Tuning an antibody Fv against a Streptomyces PqqD family protein

The starting design is an antibody Fv that sits across a helical face and a neighbouring strand of its target, a PqqD family protein from Streptomyces. Every structure and binding outcome here is a computed prediction, and none has been measured.

Target sequence: MRSENGLETQVLPDGKVDFFLPRTGLRHRCGPTGTLMWIVLQRQDWQPERAAEVLAEQWGIASESLRPEVDAWVSHFHNEGLVRRCSA

Starting design: VH: EVQLVQSGAEVKKPGESLKISCKGSGYTFTDYPIGWVRQMPGKGLEWMGDIDMKINIITYSEKFKVQVTISADKSISTAYLQWSSLKASDTAMYYCARAFHLKSDIFNYRFDYWGQGTLVTVSS VL: DIVMTQTPLSLSVTPGQPASISCRSSQSTSEGLEPSSLHWYLQKPGQSPQLLIYKTSNRASGVPDRFSGSGSGTDFTLKISRVEAEDVGVYYCSQSSIISTTFGQGTKVEIK

A model of the two together, with the target as the first chain:
Amino acid sequence: MRSENGLETQVLPDGKVDFFLPRTGLRHRCGPTGTLMWIVLQRQDWQPERAAEVLAEQWGIASESLRPEVDAWVSHFHNEGLVRRCSA
Amino acid sequence: EVQLVQSGAEVKKPGESLKISCKGSGYTFTDYPIGWVRQMPGKGLEWMGDIDMKINIITYSEKFKVQVTISADKSISTAYLQWSSLKASDTAMYYCARAFHLKSDIFNYRFDYWGQGTLVTVSS
Amino acid sequence: DIVMTQTPLSLSVTPGQPASISCRSSQSTSEGLEPSSLHWYLQKPGQSPQLLIYKTSNRASGVPDRFSGSGSGTDFTLKISRVEAEDVGVYYCSQSSIISTTFGQGTKVEIK
């Protein structure tokens, strides 16, 4: 997974995130949880197990309990056209 | 050695546009965000926003969101701060700084290296 | 909006004596979805700011051990065990999260 080429991303002062893809005119907005997931997943190279581990350590819970929510956010971002599968 | 080198001092009139730059060297530029900090004459530090070139995210403070544009050119390891129409109240020192964090410790941001500053003077 | 309040705003110290600067935040570093970290910066006269202490108590590279940080929640302290002439400048506390950074007003430290 990686973000779409040319995707413009802006974090708003209230913690929401705006997405805009000029090539297609796509626009999407997520709440603060989506902002956090977007940032963490990208910094963990879209590896959901590592993203869950980072968040679990911060929140003091088991990473296995977070993994389904992280996977759901990955699917959500893909279904909204914000990320694409890597061919290799 | 990590270095952030900023463009030189500017003397401008109200209503003029301006783009100042911050060039990073001695590290992989896109691995760390660049933040911009304003210091008005005789005053403290004010965070303006950050740009994360690796994940293509720009974050603004509420105060500066509509007043400036933050951008970067990854091909030349350079971040920018830009005004479309300067005001006299924009007279200040502007610093860029590298936002350090570890891949596994993403909640602990800190500005570990700073540019030399760009003095912007806006007067009639 | 997070507000960082430093006390005192100005401090005049005899060389070799200790100094202490307090920083109070309107929001706990452990509160909320996106936790934050407390840092200290020094701006020497005519210079850019430099990182001094990060994550409450960790000294940045090259910072002498006469500098120490402590605190938790909303209350934090920077101590200089023996102030030297090179320590003059303005000290800023800062609270940084993944989406924002706030600086305190600064504490000017001078030699008596």
């Amino acid at each position: 997974m990686r973000s779409e080429n040319g995707l413009e991303t802006q974090v708003l002062p209230d913690g929401k995130v705006d997405f805009f893809l000029p090539r297609t005119g796509l626009r999407h907005r997520c709440g603060p949880t989506g902002t956090l997931m977007w940032i963490v997943l990208q910094r963990q190279d879209w590896q959901p197990e590592r993203a869950a581990e980072v968040l679990a350590e911060q929140w003091g819970i088991a990473s296995e309990s977070l993994r389904p929510e992280v996977d759901a956010w990955v699917s959500h971002f893909h279904n909204e056209g914000l990320v694409r599968r890597c061919s290799a | 050695e990590v270095q952030l080198v900023q463009s030189g001092a500017e003397v401008k009139k109200p209503g003029e546009s301006l783009k100042i730059s911050c060039k990073g060297s001695g590290y992989t530029f896109t691995d760390y965000p660049i933040g911009w900090v304003r210091q008005m004459p005789g005053k403290g530090l004010e965070w303006m926003g950050d740009i994360d070139m690796k994940i293509n995210i720009i974050t603004y403070s509420e105060k500066f969101k509509v007043q400036v544009t933050i951008s970067a050119d990854k091909s030349i390891s350079t971040a920018y701060l830009q005004w479309s129409s300067l005001k006299a109240s924009d007279t200040a020192m502007y610093y860029c700084a590298r936002a350090f964090h570890l891949k596994s410790d993403i909640f602990n941001y800190r500005f570990d290296y700073w540019g030399q500053g760009t003095l912007v003077t806006v007067s009639s | 909006d997070i507000v960082m309040t430093q006390t005192p705003l100005s401090l005049s110290v005899t060389p070799g004596q200790p100094a202490s600067i307090s920083c109070r935040s309107s929001q706990s570093t452990s509160e909320g979805l996106e936790p934050s970290s407390l840092h200290w910066y020094l701006q020497k006269p005519g210079q850019s700011p430099q990182l001094l202490i990060y994550k409450t108590s960790n000294r940045a590279s090259g910072v002498p051990d006469r500098f120490s940080g402590s605190g938790s929640g909303t209350d934090f302290t920077l101590k200089i065990s023996r102030v030297e002439a090179e320590d003059v400048g303005v000290y800023y506390c800062s609270q940084s999260s993944i989406i924002s950074t706030t600086f305190g007003q600064g504490t000017k430290v001078e030699i008596k």

Antibody residues carry H: for the heavy chain or L: for the light chain, and target residues have no prefix. Numbering runs sequentially along each chain.

CDR-H2 lies along the strand, where H:Ile58 makes backbone hydrogen bonds with Thr9 and Val11. Beside it, H:Ile57 rests against Thr9, Trp38 and Ile39. On the helical face, Arg43 forms a salt bridge with H:Asp52 and meets H:His101, H:Ile106 and H:Tyr109 of CDR-H3. CDR-L1 reaches Pro32, Leu36 and Gln58. Each mutant is made from, and compared with, the best design so far, called the template.

1. Problem: Does L:Leu33→Gly in CDR-L1 compromise recognition of the target? Solution: No, predicted recognition is essentially unaffected, and the template stays. Leucine lies against Pro32 and Leu36, whereas glycine only grazes Trp59. Elsewhere, H:Phe107 picks up Val40 and H:Tyr109 stops packing against Arg43. The leucine's hydrophobic contacts appear dispensable, or else these shifts make up for them.

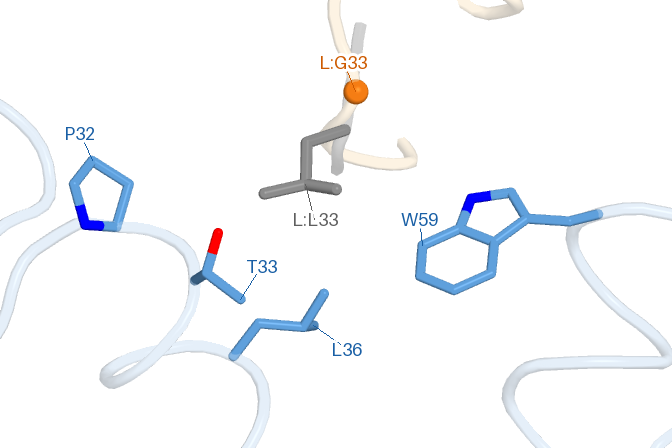
L:Leu33→Gly near Pro32, Leu36 and Trp59, with the old side chain gray, the new residue orange and target residues blue. Here and below, any dashes link polar atoms that lie close in one sampled model; some don't hold up in repeat predictions, and the text doesn't count them.

2. Problem: Any binding penalty from H:Phe107→His in CDR-H3? Solution: None is predicted, and no bonus either, so phenylalanine stays. It contacts Leu36 and Gln58, while the smaller, more polar histidine just brushes Gln58. Neighbouring H:Ile106 trades its contact with Arg43 for one with Gln58, which may cushion the loss.

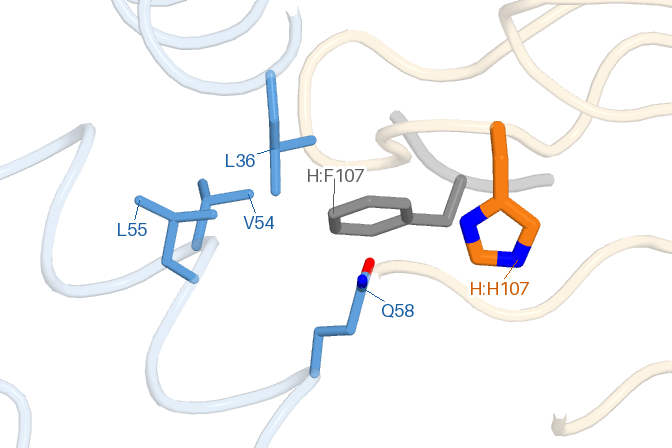
H:Phe107→His with Leu36, Val54, Leu55 and Gln58.

3. Problem: True or false: the CDR-H3 mutant H:Ser104→Ala would outperform the template in binding the target? Solution: False, the two are predicted to tie, and serine stays. It only skims Val54, and alanine makes no lasting contact, so the hydroxyl seems to contribute little.

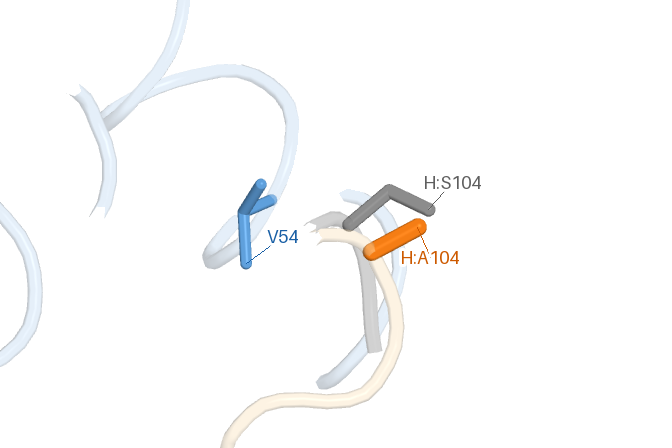
H:Ser104→Ala beside Val54.

4. Problem: Does the CDR-H2 mutant H:Ile57→His gain or lose affinity compared with the template? Solution: It loses a great deal of predicted affinity and is dropped. Isoleucine bridges Thr9 on the strand and Trp38 and Ile39 on the helix. The mutant cannot be placed reliably on the target, so its contacts are unknown. A rigid, polar ring plausibly fits poorly in this largely hydrophobic space.

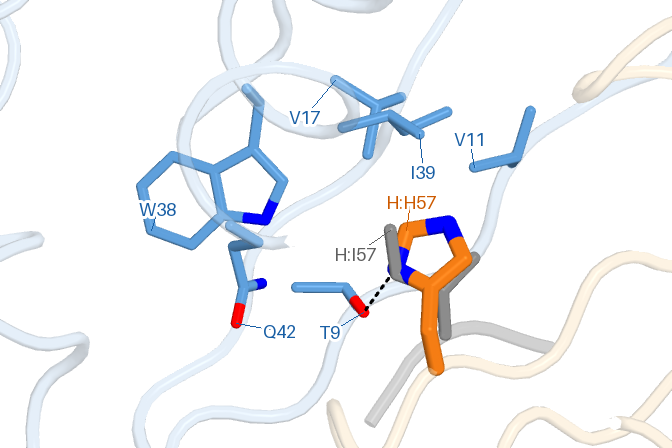
H:Ile57→His among Thr9, Val11, Trp38 and Ile39.

5. Problem: Does H:His101→Phe in CDR-H3 compromise recognition of the target? Solution: No, predicted recognition improves, and this mutant becomes the template. Both rings lie against Arg43, so the contacts alone do not explain the gain. Phenylalanine may offer a better surface for arginine, whose positive charge interacts favorably with the face of a benzene ring.

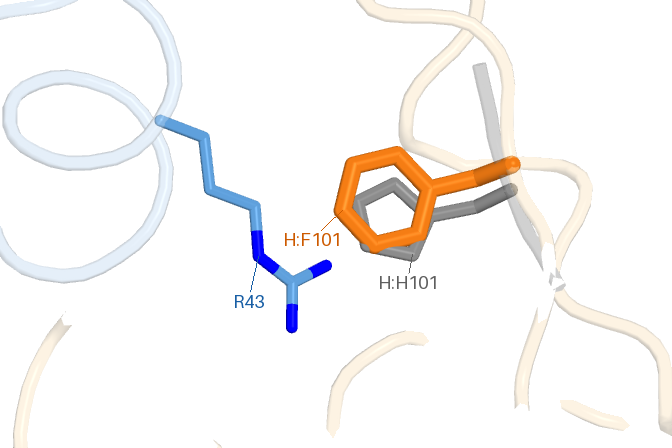
H:His101→Phe next to Arg43.

6. Problem: Any binding penalty from L:Glu34→Phe in CDR-L1? Solution: None; the prediction is a bonus, and the mutation is carried forward. Glutamate hardly reaches Leu36, but phenylalanine settles against Pro32, Thr35 and Leu36. This uncharged stretch of helix offers a carboxylate no salt bridge, and probably favors a ring that can cover its nonpolar surface.

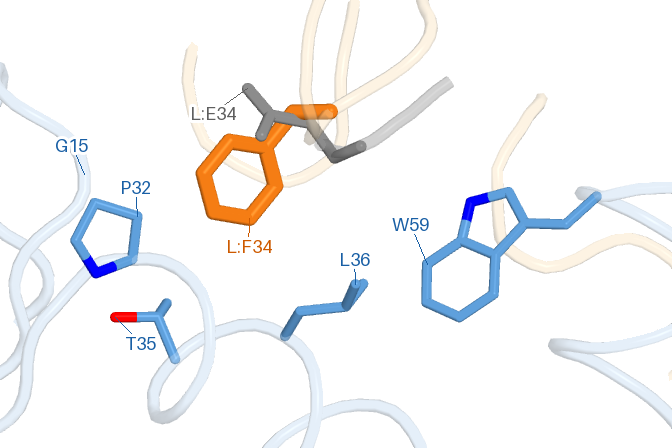
L:Glu34→Phe with Gly15, Pro32, Thr35 and Leu36.

7. Problem: True or false: H:Ala99→Ile, at the base of CDR-H3, would make a better binder than the template? Solution: True, it is predicted to outperform the template and takes its place. Neither residue keeps contact with the target. Elsewhere, H:Tyr109 regains the hydrogen bond to Arg43 seen in the starting design. The larger side chain may support the loop from within, though the contacts do not establish a cause.

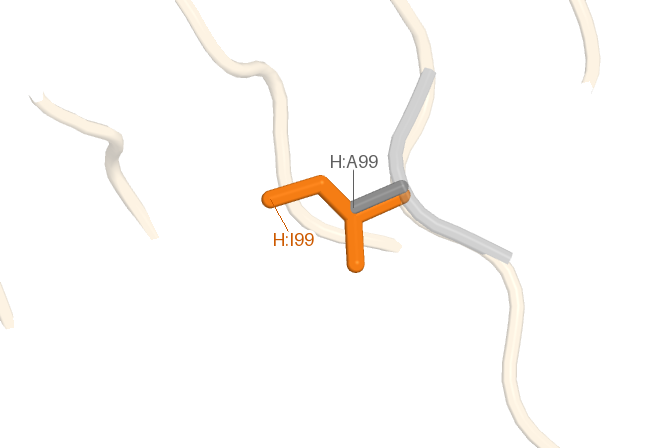
H:Ala99→Ile, with no target residue close enough to draw.

8. Problem: Does the L:Phe34→Trp mutant gain or lose affinity compared with the template? Solution: It loses predicted affinity, so phenylalanine stays. Tryptophan meets the same Pro32, Thr35 and Leu36, but adjacent L:Leu33 loses touch with Thr33. The bulkier ring may fit this patch less comfortably, suggesting that size matters alongside aromatic character.

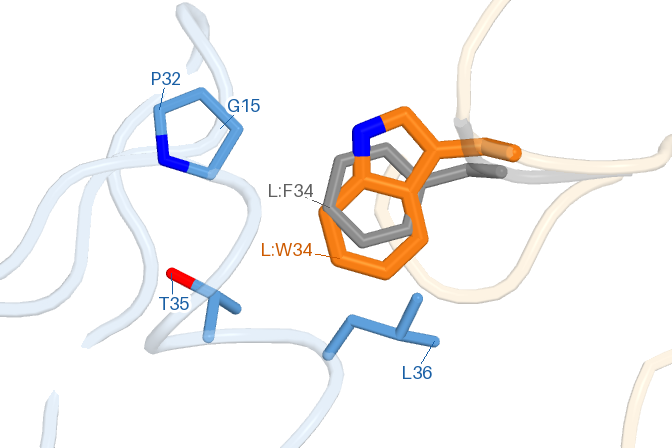
L:Phe34→Trp beside Gly15, Pro32, Thr35 and Leu36.

9. Problem: Does L:Pro35→His in CDR-L1 compromise recognition of the target? Solution: No, modelled recognition is about the same, and proline is retained. Histidine keeps proline's contact with Gln58, adds a hydrogen bond to it and reaches Trp59. L:Leu33 also meets Trp59, while H:Ile57 loses Trp38. The added contacts bring no net benefit, perhaps because the new hydrogen bond merely replaces one to water.

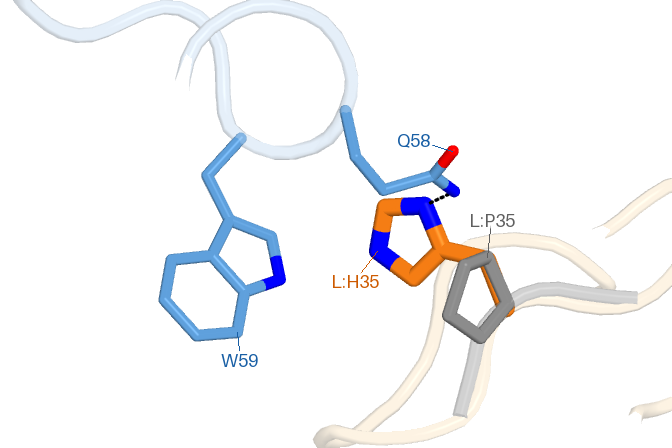
L:Pro35→His near Gln58 and Trp59.

10. Problem: Any binding penalty from H:Ile58→His in CDR-H2? Solution: Neither a penalty nor a bonus is predicted, and the template stands. Both residues hydrogen bond to Thr9 and Val11 backbone to backbone, which likely explains why the side chain can change. H:Ile55 loses a backbone hydrogen bond to Gln42 and H:Ile57 loses Trp38, at no evident cost.

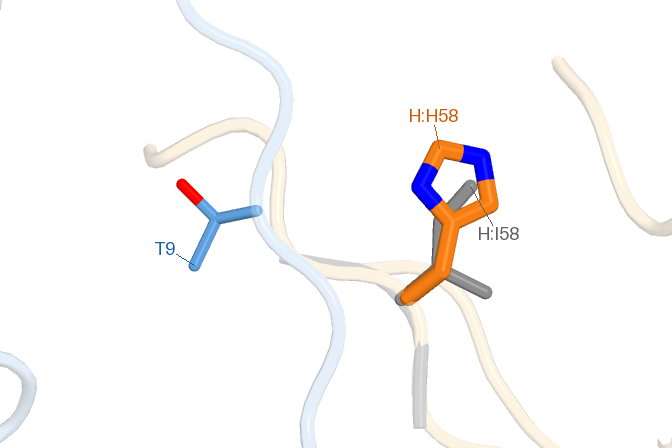
H:Ile58→His alongside Thr9.

11. Problem: True or false: the H:Ile57→Met mutant would outperform the template in binding the target? Solution: True, it is predicted to bind better and becomes the template. Methionine keeps Thr9 and Ile39 and exchanges Trp38 for Val11. Next door, H:Asn56 gains a backbone-to-backbone hydrogen bond with Thr9, while H:Ile55 loses its bond to Gln42. Unlike histidine, this flexible, nonpolar side chain may fill the space while letting the loop pair more fully with the strand.

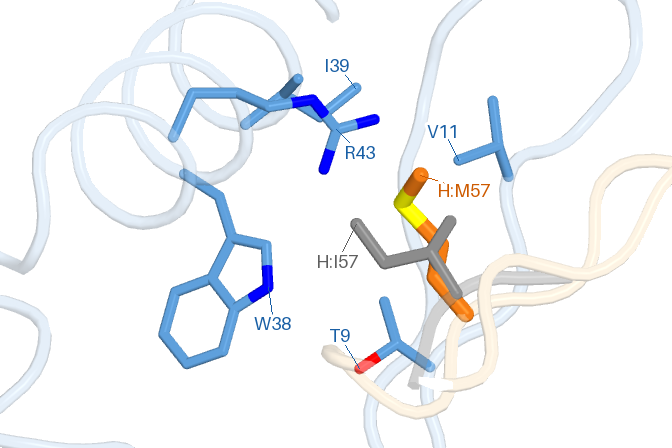
H:Ile57→Met among Thr9, Val11, Trp38 and Ile39.

12. Problem: Does L:Phe34→Glu, which restores the starting residue, gain or lose affinity compared with the template? Solution: It loses predicted affinity by a wide margin and is set aside. Phenylalanine now covers Gly15 as well as Pro32, Thr35 and Leu36, whereas glutamate only grazes Leu36. New hydrogen bonds from H:Asn56 to Thr9 and L:Leu33 to Trp59, plus contact between L:Ile98 and Leu36, apparently cannot replace the ring's packing.

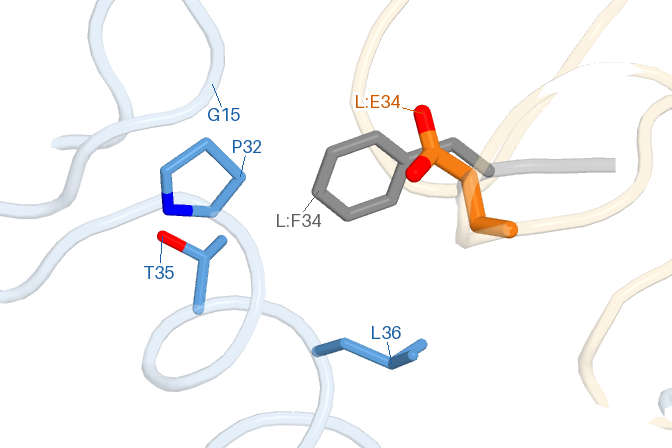
L:Phe34→Glu with Gly15, Pro32, Thr35 and Leu36.

13. Problem: Does H:Ile58→Arg compromise recognition of the target? Solution: No, predicted recognition holds level, and isoleucine stays. The backbone bonds to Thr9 and Val11 persist, and framework residue H:Lys65 comes to rest on Pro13. Even a long, charged side chain is tolerated, again suggesting that this position works through its backbone.

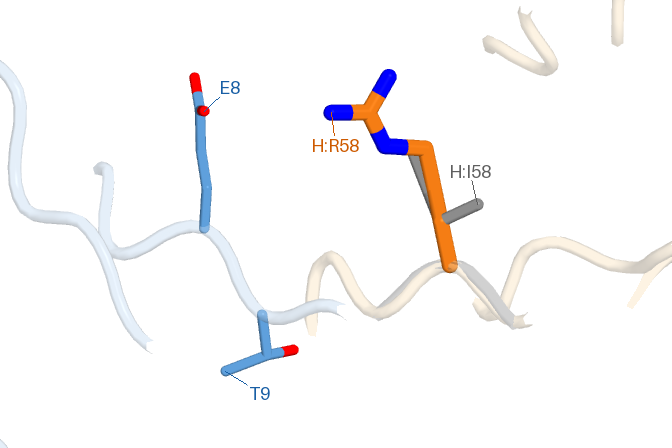
H:Ile58→Arg near Glu8 and Thr9.

14. Problem: Any binding penalty from L:Phe34→Asp? Solution: Yes, a penalty is predicted, and the template keeps phenylalanine. Aspartate gives up Gly15, Pro32, Thr35 and Leu36 and finds no stable partner. H:Asn56 adds a hydrogen bond to Thr9, H:Tyr109 packs against Arg43 and L:Leu33 meets Trp59, without making up the difference. As with glutamate, leaving the nonpolar patch uncovered is the likely cost.

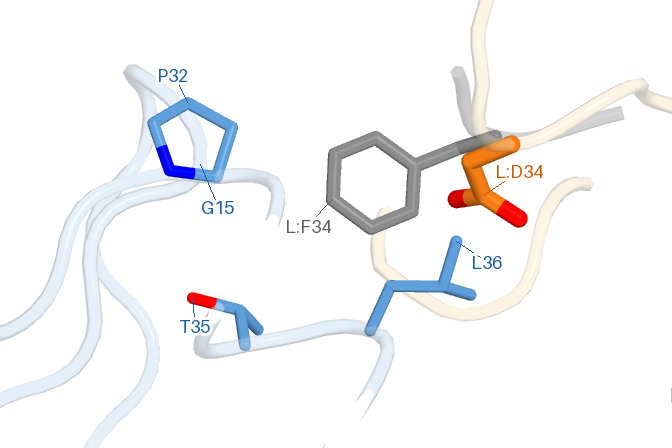
L:Phe34→Asp beside Gly15, Pro32, Thr35 and Leu36.

15. Problem: True or false: the CDR-H3 mutant H:Tyr109→Pro would outperform the template? Solution: False, the two roughly tie in predicted binding, so tyrosine stays. Proline gives up the hydrogen bond to Arg43 and makes no consistent contact of its own. That bond therefore seems expendable, which also makes it a doubtful explanation for the gain from H:Ala99→Ile.

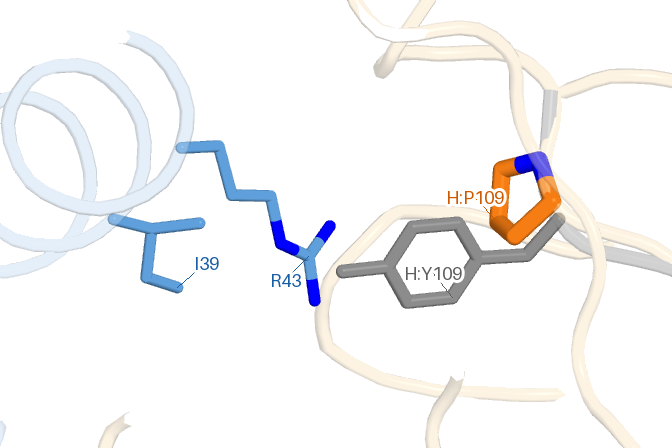
H:Tyr109→Pro with Ile39 and Arg43.

16. Problem: Does the CDR-H3 mutant H:Ile106→Pro gain or lose affinity compared with the template? Solution: Neither; predicted affinity is conserved, and the template is unchanged. Isoleucine touches Val40, Arg43 and Val54, and proline keeps all but Val40. Its compact ring apparently supplies enough nonpolar surface here.

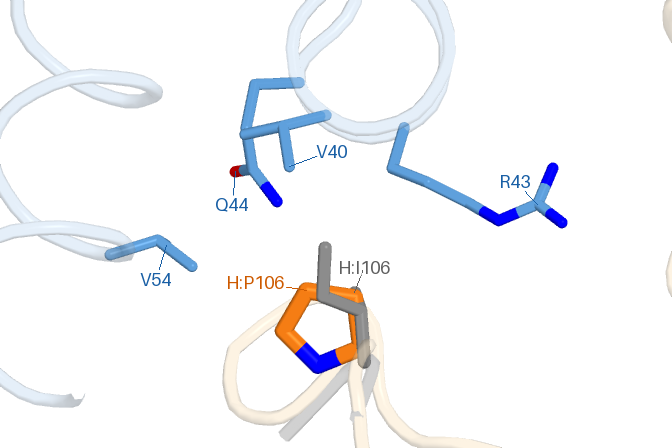
H:Ile106→Pro among Val40, Arg43, Gln44 and Val54.

17. Problem: Does L:Leu33→Ile compromise recognition of the target? Solution: No, computed recognition is much the same, and leucine stays. Isoleucine holds Pro32 and Leu36 but lets go of Thr33, while H:Lys65 gains contact with Pro13. Together with the glycine mutant, this suggests that side chain shape matters little at this position.

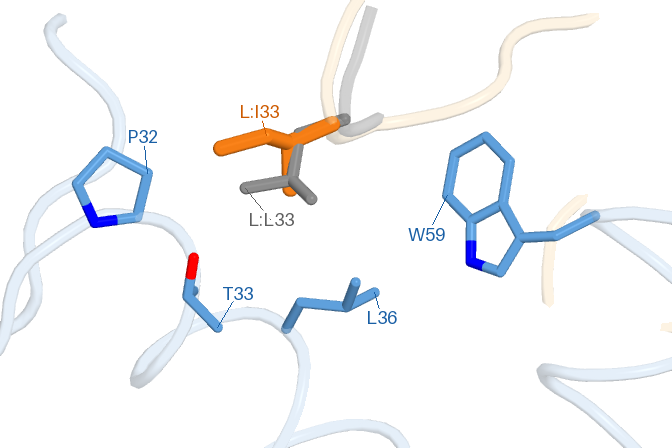
L:Leu33→Ile near Pro32, Thr33, Leu36 and Trp59.

The best design in the series is mutant 11, which carries H:Ile57→Met, H:Ala99→Ile, H:His101→Phe and L:Glu34→Phe. It is predicted to bind far better than the starting design, and its interface is modelled with confidence.

Final design: VH: EVQLVQSGAEVKKPGESLKISCKGSGYTFTDYPIGWVRQMPGKGLEWMGDIDMKINMITYSEKFKVQVTISADKSISTAYLQWSSLKASDTAMYYCARIFFLKSDIFNYRFDYWGQGTLVTVSS VL: DIVMTQTPLSLSVTPGQPASISCRSSQSTSEGLFPSSLHWYLQKPGQSPQLLIYKTSNRASGVPDRFSGSGSGTDFTLKISRVEAEDVGVYYCSQSSIISTTFGQGTKVEIK

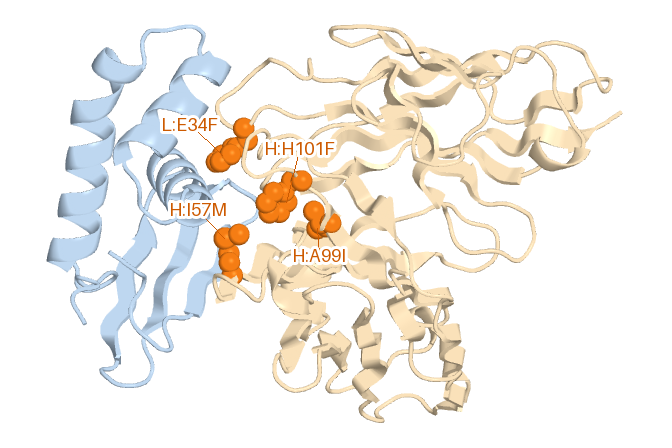
The whole final complex, with the target pale blue, the binder pale orange and side chains that differ from the start as orange spheres.

So what does this target want from a binder? The predictions favor a CDR-H2 that pairs with the strand at Thr9 and Val11 through the backbones of H:Asn56 and H:Ile58. Between them, H:57 needs a nonpolar side chain reaching Ile39, with methionine preferred over isoleucine. On the helical face, they favor phenylalanine at L:34 to cover Pro32, Thr35 and Leu36, and phenylalanine over histidine at H:101 against Arg43. Isoleucine is preferred to alanine at H:99, although it makes no steady contact with the target. Salt bridges from H:Asp52 to Arg43 and H:Lys103 to Asp45 appear in both the starting and final designs, but no mutant tests them.

The predictions are indifferent to the individual mutations tried at L:33, L:35, H:58, H:104, H:106, H:107 and H:109, so a contact gained or lost is not enough to judge a design. What they disfavor is histidine at H:57 and, at L:34, either an acidic side chain or the larger ring of tryptophan.